# Editing a minibinder against 7,8-dihydroneopterin aldolase

The target is 7,8-dihydroneopterin aldolase from Hyphomicrobiales.

Target sequence: MSDRIFLRGVELHAHHGLHPEEARLGQRFIVDIDWWLDTGPAAAHDNYSETVGYEKVFEVIHEVSSGHRFHILEAFAQAIADAVLARYPRVEKVRVEIHKPAAPIAGIFRDAGVDITRTR

Starting binder sequence: RLMEAYAASPVSARVVMDLEFKRLKDADAEEAAEIYRSLKYLVRRARDQGYISEELYRAAAEELDELAERFGLENQ

A model of the two together, with the target as the first chain:
Amino acid sequence: MSDRIFLRGVELHAHHGLHPEEARLGQRFIVDIDWWLDTGPAAAHDNYSETVGYEKVFEVIHEVSSGHRFHILEAFAQAIADAVLARYPRVEKVRVEIHKPAAPIAGIFRDAGVDITRTR
Amino acid sequence: RLMEAYAASPVSARVVMDLEFKRLKDADAEEAAEIYRSLKYLVRRARDQGYISEELYRAAAEELDELAERFGLENQ
């Protein structure tokens, strides 16, 4: 039984994607992320060092995005999840949802993306 | 609970290793020890799971040895 912490709507401009136009021009990506840990110790002591705060996870998202150019969203999402799990041993599970609303698909749609979950 | 830990792939193993190496290089002395131990485990696990080549493993291990010397972390 773990508690959930989350960030919603982390916006990135990045050049991920399979198409040459995506590599050249970039586009907007939106990341929603949840991570699970036992927050009891941190809450009992009002102690930031016993949790994994939003700022730390926000930083991981940007580091992953700027450190590598991904061809597919599945790989991008997995890299974010794996980076959080690797860096923060307290985290038991991570859900990563990535939105790519300007995906180069001929047609009319509101959004496209992936939603993955990884457990430690 | 065992160390079946983060379920890496070849791509994510490489990305996470690169991030944590950069973090270690920029760390202060107090922070470096924890990052080093975690990264050493991470690199070994990535090799054992077949996510990185033996060549990349040796290069990463060598760089870890150099960083450990710089921070005075290596214990024989």
């Amino acid at each position: 039984m773990s508690d959930r912490i989350f960030l919603r709507g982390v916006e990135l401009h990045a050049h991920h994607g399979l198409h040459p136009e995506e590599a050249r021009l970039g586009q907007r990506f939106i990341v929603d992320i949840d991570w699970w840990l036992d927050t009891g110790p941190a809450a009992a002591h009002d102690n930031y060092s016993e949790t994994v705060g939003y700022e730390k996870v926000f930083e991981v998202i940007h580091e992953v995005s700027s450190g590598h150019r991904f061809h597919i969203l599945e790989a991008f999402a997995q890299a974010i999840a794996d980076a959080v799990l690797a860096r923060y041993p307290r985290v038991e599970k991570v859900r990563v949802e990535i939105h790519k609303p300007a995906a180069p698909i001929a047609g009319i749609f509101r959004d496209a993306g992936v939603d993955i979950t990884r457990t430690r | 609970r065992l160390m079946e830990a983060y379920a890496a792939s070849p791509v994510s193993a490489r990305v996470v290793m690169d991030l944590e190496f950069k973090r270690l290089k920029d760390a202060d002395a107090e922070e470096a020890a924890e990052i080093y131990r975690s990264l050493k485990y991470l690199v070994r696990r990535a090799r054992d799971q077949g996510y990185i080549s033996e060549e990349l493993y040796r290069a990463a291990a060598e760089e870890l040895d150099e960083l450990a010397e710089r921070f005075g972390l290596e214990n024989q």

Nothing here has been measured: all structures and effects on binding are computed predictions.

## A8K

The starting binder is the first parent, the best design so far against which a mutant is compared. Its loop residue Ala8 grazes the target's Gln78 and Asp82. In the model, does A8K tighten or loosen the complex?

Result: It loosens the modelled complex, and the parent stays. Lys8 hydrogen-bonds to the backbone of target Thr119, and binder Val15 gains contact with target Val64. These gains leave the setback unexplained.

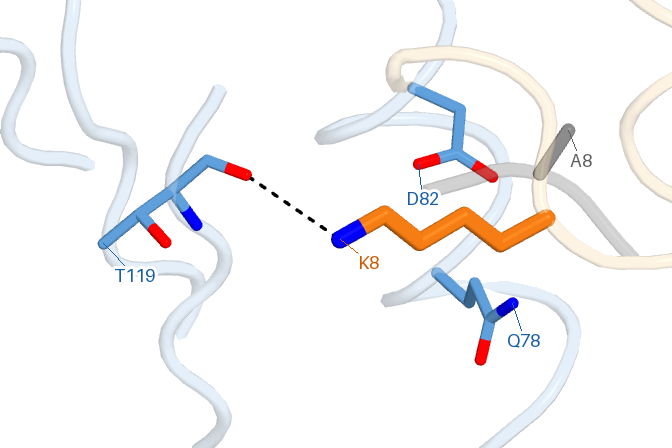
A8K near target Gln78, Asp82 and Thr119, with the old side chain gray, the new one orange and target residues blue. Dashes in these pictures mark polar contacts in a single prediction; the text goes by what most predictions agree on, which may be fewer bonds.

## R23T

Arg23, in the binder's first helix, rests against target Arg87 although both are positively charged. Is there any predicted binding penalty from R23T?

Result: Yes, a large predicted penalty. The model finds no reliable placement for the binder. Short, neutral threonine removes the apparent repulsion, so arginine probably supplies something that outweighs it.

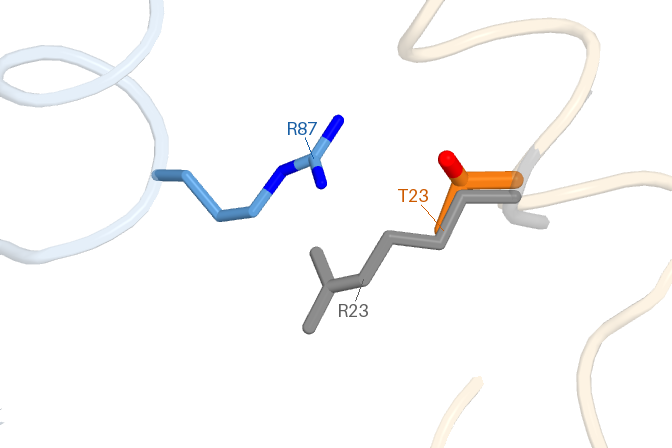
R23T beside target Arg87.

## L19I

Leu19, in the first helix, packs against the target's Glu63 and Val64. Does L19I favour or disfavour binding in the model?

Result: It favours predicted binding, and this mutant becomes the parent. Ile19 keeps only the Glu63 contact, while binder Val15 now reaches Val64. Branching nearer the backbone may let the helix sit more snugly.

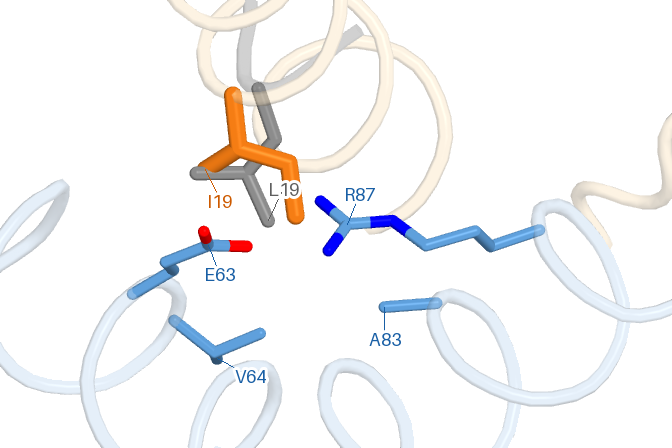
L19I among target Glu63, Val64, Ala83 and Arg87.

## V15I

Val15, a helical turn away, now touches the target's Val64, His68 and Phe70. Does V15I tighten or loosen the computed complex?

Result: It loosens the computed complex. Ile15 holds on to His68 and Phe70 but trades Val64 for target Ala79. The extra carbon may be more than this niche comfortably fits.

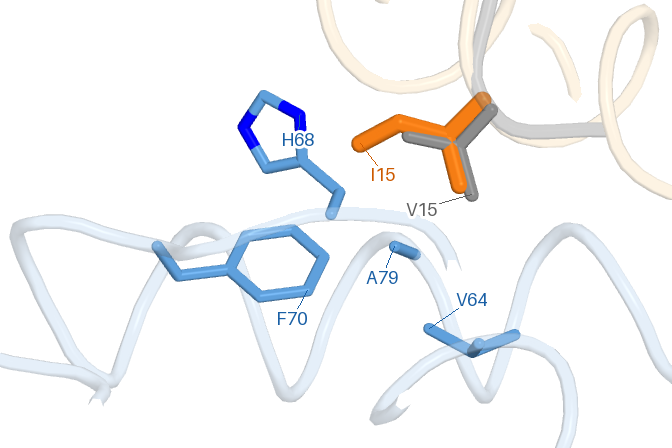
V15I among target Val64, His68, Phe70 and Ala79.

## Y6F

Tyr6, in the binder's opening loop, lies against target Asp82, Leu85 and Ala86. Should we expect a binding penalty from Y6F?

Result: None is predicted, and no bonus either, so tyrosine stays. Phe6 retains only the Ala86 contact. The hydroxyl seems to contribute little in this parent.

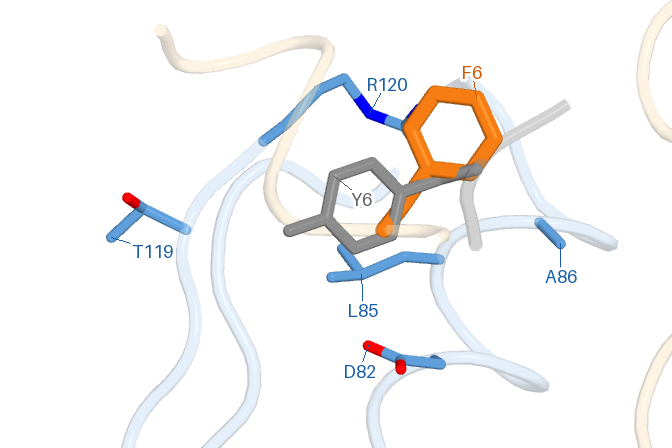
Y6F near target Asp82, Leu85, Ala86, Thr119 and Arg120.

## R23Q

Binder Arg23 still lies against target Arg87. Does R23Q, which puts a neutral amide there, favour or disfavour predicted binding?

Result: It strongly disfavours predicted binding, and the binder has no dependable pose. Glutamine is longer than threonine and can form hydrogen bonds, but those properties appear insufficient to replace arginine.

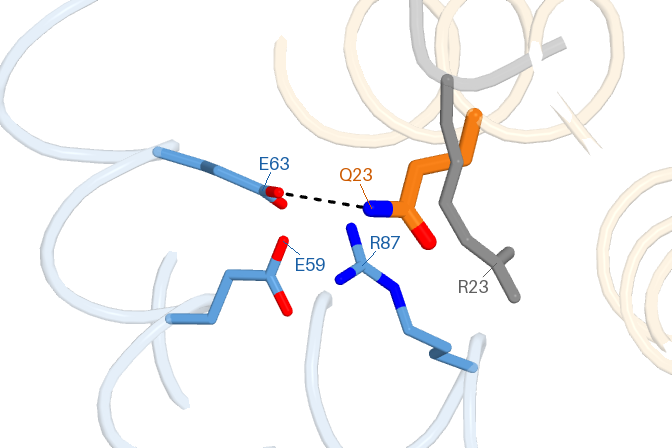
R23Q near target Glu59, Glu63 and Arg87.

## R23M

R23M offers a long, flexible, nonpolar side chain where binder Arg23 meets target Arg87. In the model, does it tighten or loosen the complex?

Result: It greatly loosens the modelled complex, again leaving the binder's position uncertain. Methionine could mimic arginine's hydrocarbon stem, so the charged tip probably matters. The contacts do not show why, given the like charge beside it.

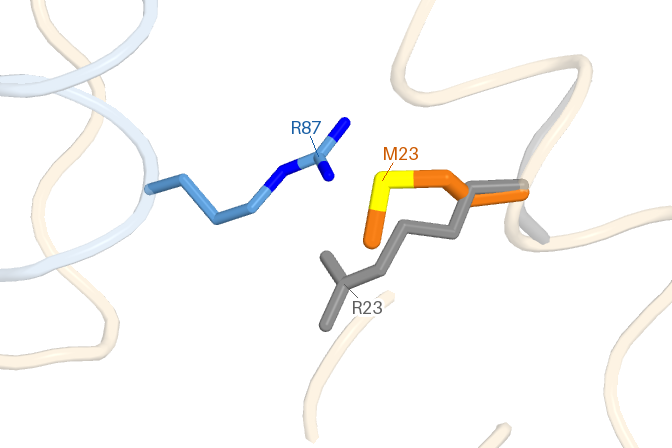
R23M beside target Arg87, with the mutant laid onto the parent's pose.

## E4K

Glu4, in the opening loop, only brushes target Arg120. Is there any computed binding penalty from the charge reversal E4K?

Result: No penalty is computed, nor any bonus, and the parent stays. Lys4 has no lasting contact with the target. This position is probably too peripheral for its charge to matter much.

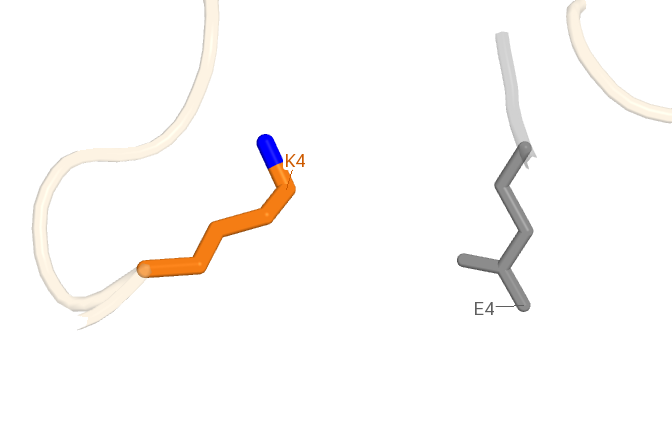
E4K with the parent laid onto the new pose and no target residue near enough to draw.

## V11S/I19H

In the first helix, Val11 packs against target Phe70 and Ile19 against target Glu63. Does V11S/I19H favour or disfavour binding in the model?

Result: It heavily disfavours predicted binding. Ser11 lets go of Phe70, while His19 touches and hydrogen-bonds to Glu63. The binder shifts: its Ser12 loses target Asp82 and its Tyr6 loses Leu85, while its Ser38 meets Ala86 and its Tyr41 meets Leu85 and Ala86. Replacing two nonpolar side chains may unseat the helix, though neither edit can be blamed alone.

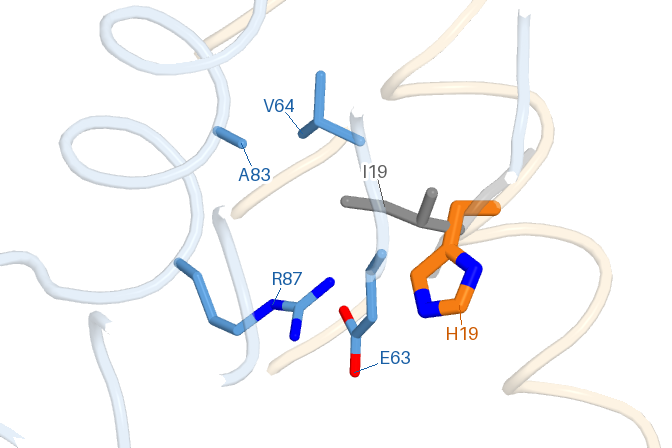
The I19H edit among target Glu63, Val64, Ala83 and Arg87.

## S12D

Ser12, in the first helix, sits against target Asp82 and hydrogen-bonds to it. Does S12D tighten or loosen the predicted complex?

Result: It loosens the predicted complex considerably. Asp12 hydrogen-bonds to target Gln78 and touches Ala79, but brings a negative charge close to Asp82. The pose shifts, with binder Tyr41 and Leu42 meeting target Ala86, Tyr6 leaving Leu85, and Ile19 replacing Val15 at Val64. Swapping a hydrogen-bond donor for a repelling charge is the likely cause.

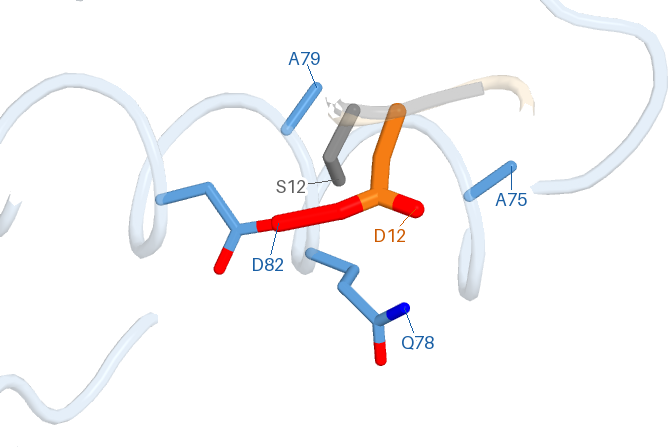
S12D near target Ala75, Gln78, Ala79 and Asp82.

## A5S/R23K

The binder's loop residue Ala5 has no stable target contact, and its Arg23 leans on target Arg87. Is any binding penalty predicted for A5S/R23K?

Result: Yes, a penalty is predicted, though milder than for the neutral replacements of Arg23. Ser5 grazes target Arg120, Lys23 keeps the Arg87 contact, and binder Val15 loses target Val64. The surviving pose fits a preference for a long, positive side chain at position 23, but the paired edits prevent assigning the penalty to either.

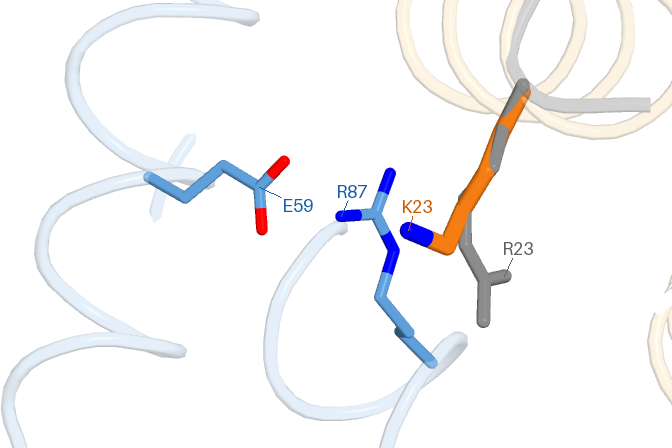
The R23K edit near target Glu59 and Arg87.

## A5N

Binder Ala5 still has no steady partner on the target. Does A5N favour or disfavour modelled binding?

Result: It does neither in the model, so alanine stays. Asn5 just skims target Asp82 and Arg120, probably too lightly to matter.

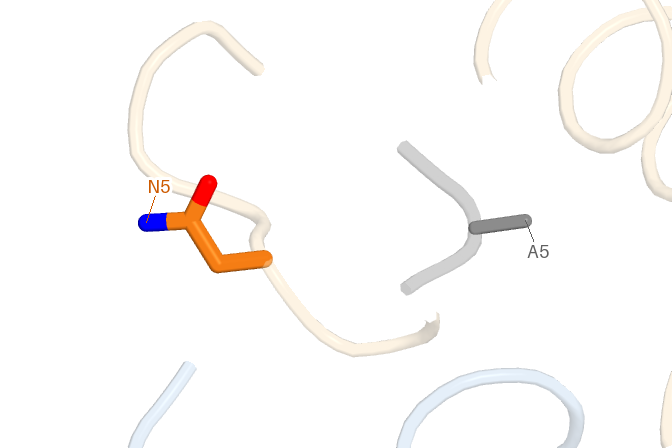
A5N with the parent laid onto the new pose and no target residue within drawing range.

## A7P

Ala7, in the opening loop, makes a backbone hydrogen bond to target Gln78 in the starting design but has no persistent contact in this parent. In the model, does A7P tighten or loosen the complex?

Result: It tightens the modelled complex and gives a new parent, carrying L19I and A7P. Pro7 only brushes target Asp82, but binder Tyr6 now packs against and hydrogen-bonds to target Arg120. Proline restricts the backbone, which may hold the loop in a shape that presents its neighbour well.

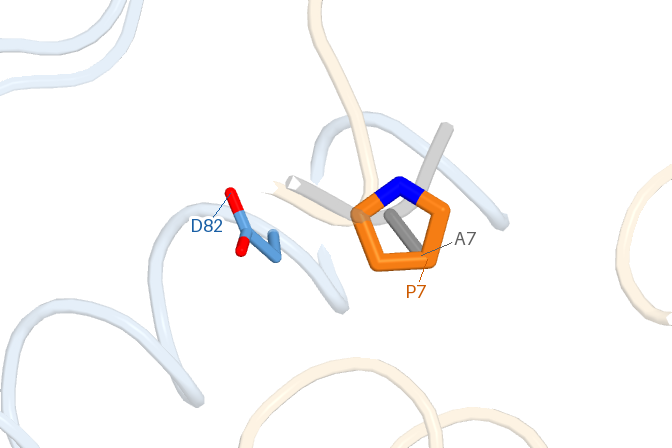
A7P beside target Asp82.

## E20Y/R23Q

Two residues of the first helix meet target Arg87: Glu20 through a salt bridge and Arg23 through packing. Is there any predicted binding penalty from E20Y/R23Q?

Result: Yes, a severe predicted penalty, with no trustworthy pose. Tyrosine cannot form the salt bridge, but R23Q alone already undoes the pose in an earlier parent, so this says little about position 20.

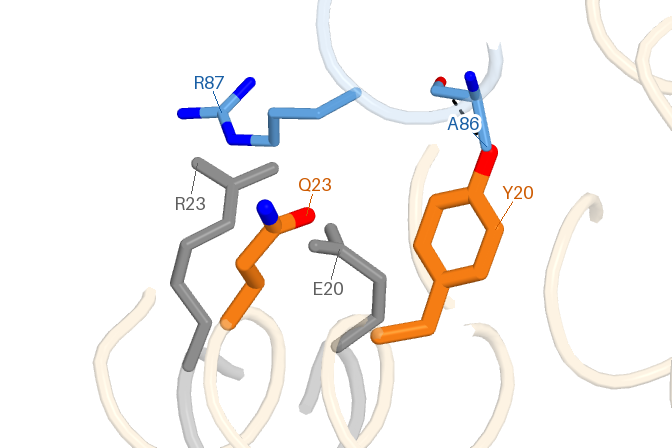
E20Y/R23Q near target Ala86 and Arg87.

## D18N/I19L

In the first helix, Asp18 hydrogen-bonds to target His68 and Ile19 rests on target Glu63. Does D18N/I19L favour or disfavour computed binding?

Result: It strongly disfavours computed binding. Asn18 loses His68, while Leu19 keeps Glu63. Binder Val15 parts from target Val64 and Tyr6 loses its hydrogen bond to Arg120, although new contacts form with target Gln78, Ala79 and Asp82. Undoing L19I probably costs something, and losing the acid beside His68 may add to it.

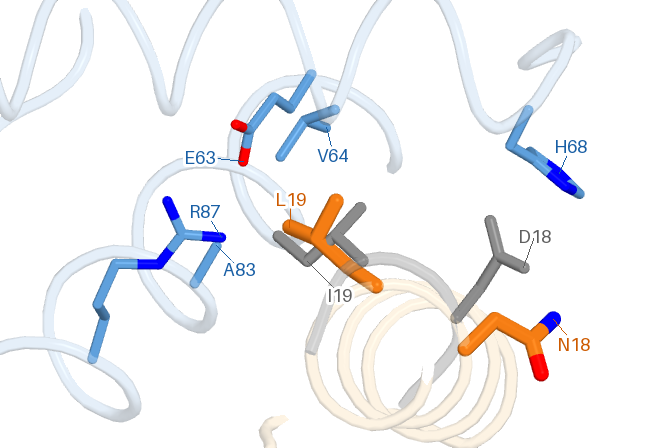
D18N/I19L near target Glu63, Val64, His68, Ala83 and Arg87.

## A8K

In the parent that carries Pro7, the backbone of binder Ala8 hydrogen-bonds to target Asp82. Does A8K tighten or loosen this modelled complex?

Result: Neither; predicted binding is about the same, and the parent stays. Lys8 keeps the bond, which needs no particular side chain. Binder Tyr6 moves its hydrogen bond from target Arg120 to the Thr119 backbone, and Tyr6 and Pro7 settle against Asp82, while Val15 and Val16 give up some packing. Lysine helps in neither parent, and its cost seems to depend on the surrounding loop.

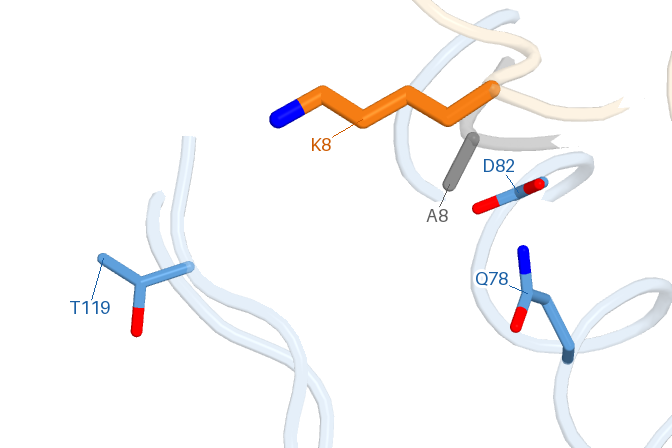
A8K near target Gln78, Asp82 and Thr119.

## M3E/S38L

Met3, in the opening loop, grazes target Arg120, and Ser38, in the binder's second helix, grazes target Ala86. Should we expect any binding penalty from M3E/S38L?

Result: None; the prediction is a bonus, and both edits join the parent. Glu3 has no steady contact, whereas Leu38 packs against Ala86 and Arg87. Binder Tyr6 leaves Ala86 and Arg120 for Asp82 and Thr119, hydrogen-bonding to the latter's backbone. Leucine's nonpolar bulk plausibly suits the alanine and the arginine stem, but no mutant separates its effect from that of M3E.

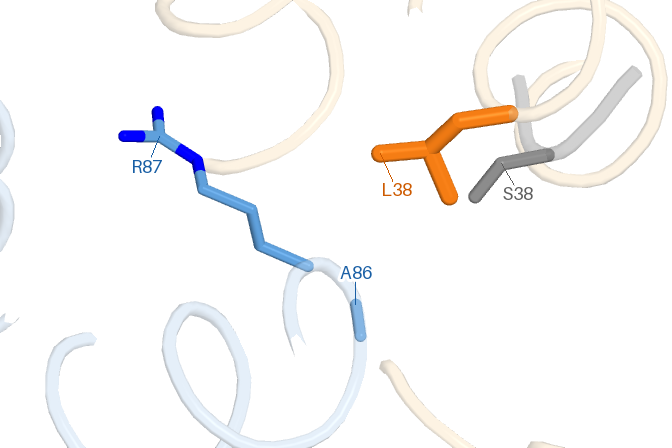
The S38L edit beside target Ala86 and Arg87.

## P7F/E20V

The binder's Pro7 now packs against target Asp82, and its Glu20 keeps the salt bridge to target Arg87. Does P7F/E20V favour or disfavour binding in the model?

Result: It sharply disfavours predicted binding, and the model cannot place the binder with confidence. The pair removes both a loop restraint and a salt bridge, and either loss could be responsible.

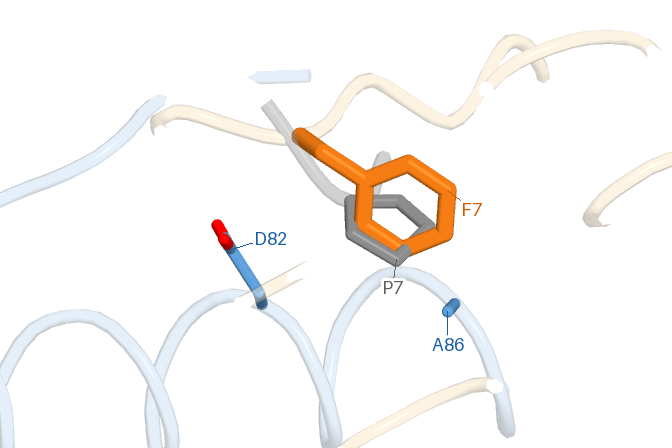
P7F/E20V near target Asp82 and Ala86.

## The best design

The best design carries M3E/A7P/L19I/S38L. It is predicted to bind far better than the starting binder, with a confidently modelled interface.

Its sequence: RLEEAYPASPVSARVVMDIEFKRLKDADAEEAAEIYRLLKYLVRRARDQGYISEELYRAAAEELDELAERFGLENQ

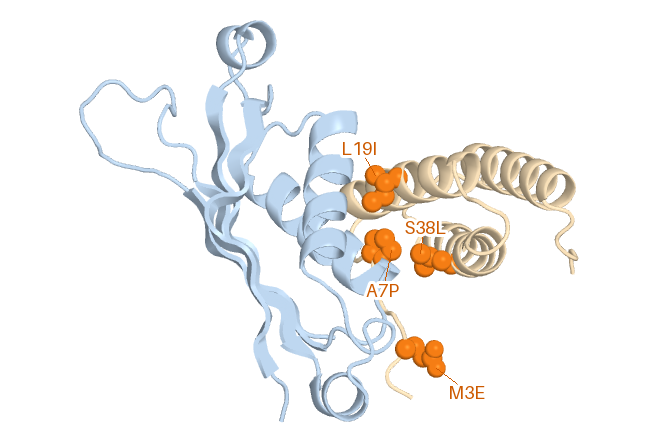
The whole final complex, with the target pale blue, the binder pale orange and side chains that differ from the start as orange spheres.

## What this target wants

The predictions favour a binder helix with compact nonpolar side chains: Val11 on target Phe70, Val15 on Val64, His68 and Phe70, Val16 on Ala83, and Ile19 on Glu63. Shape matters, with valine preferred to isoleucine at position 15 and isoleucine to leucine at 19.

Polar contacts flank this packing. The model favours a small hydrogen-bond donor, Ser12, facing target Asp82, and Arg23 against target Arg87 despite their like charges. The best design also pairs Asp18 with target His68 and Glu20 with Arg87, though neither acid is tested alone.

Beyond that helix, the predictions favour proline at binder position 7, between an aromatic residue at 6 and a backbone hydrogen bond from 8 to target Asp82. Leu38 adds cover over target Ala86 and Arg87, with credit shared with M3E. Binder positions 4 and 5 appear tolerant.

Above all, the predictions argue against a negative charge at position 12, a neutral residue at 23, and making positions 11 and 19 polar together.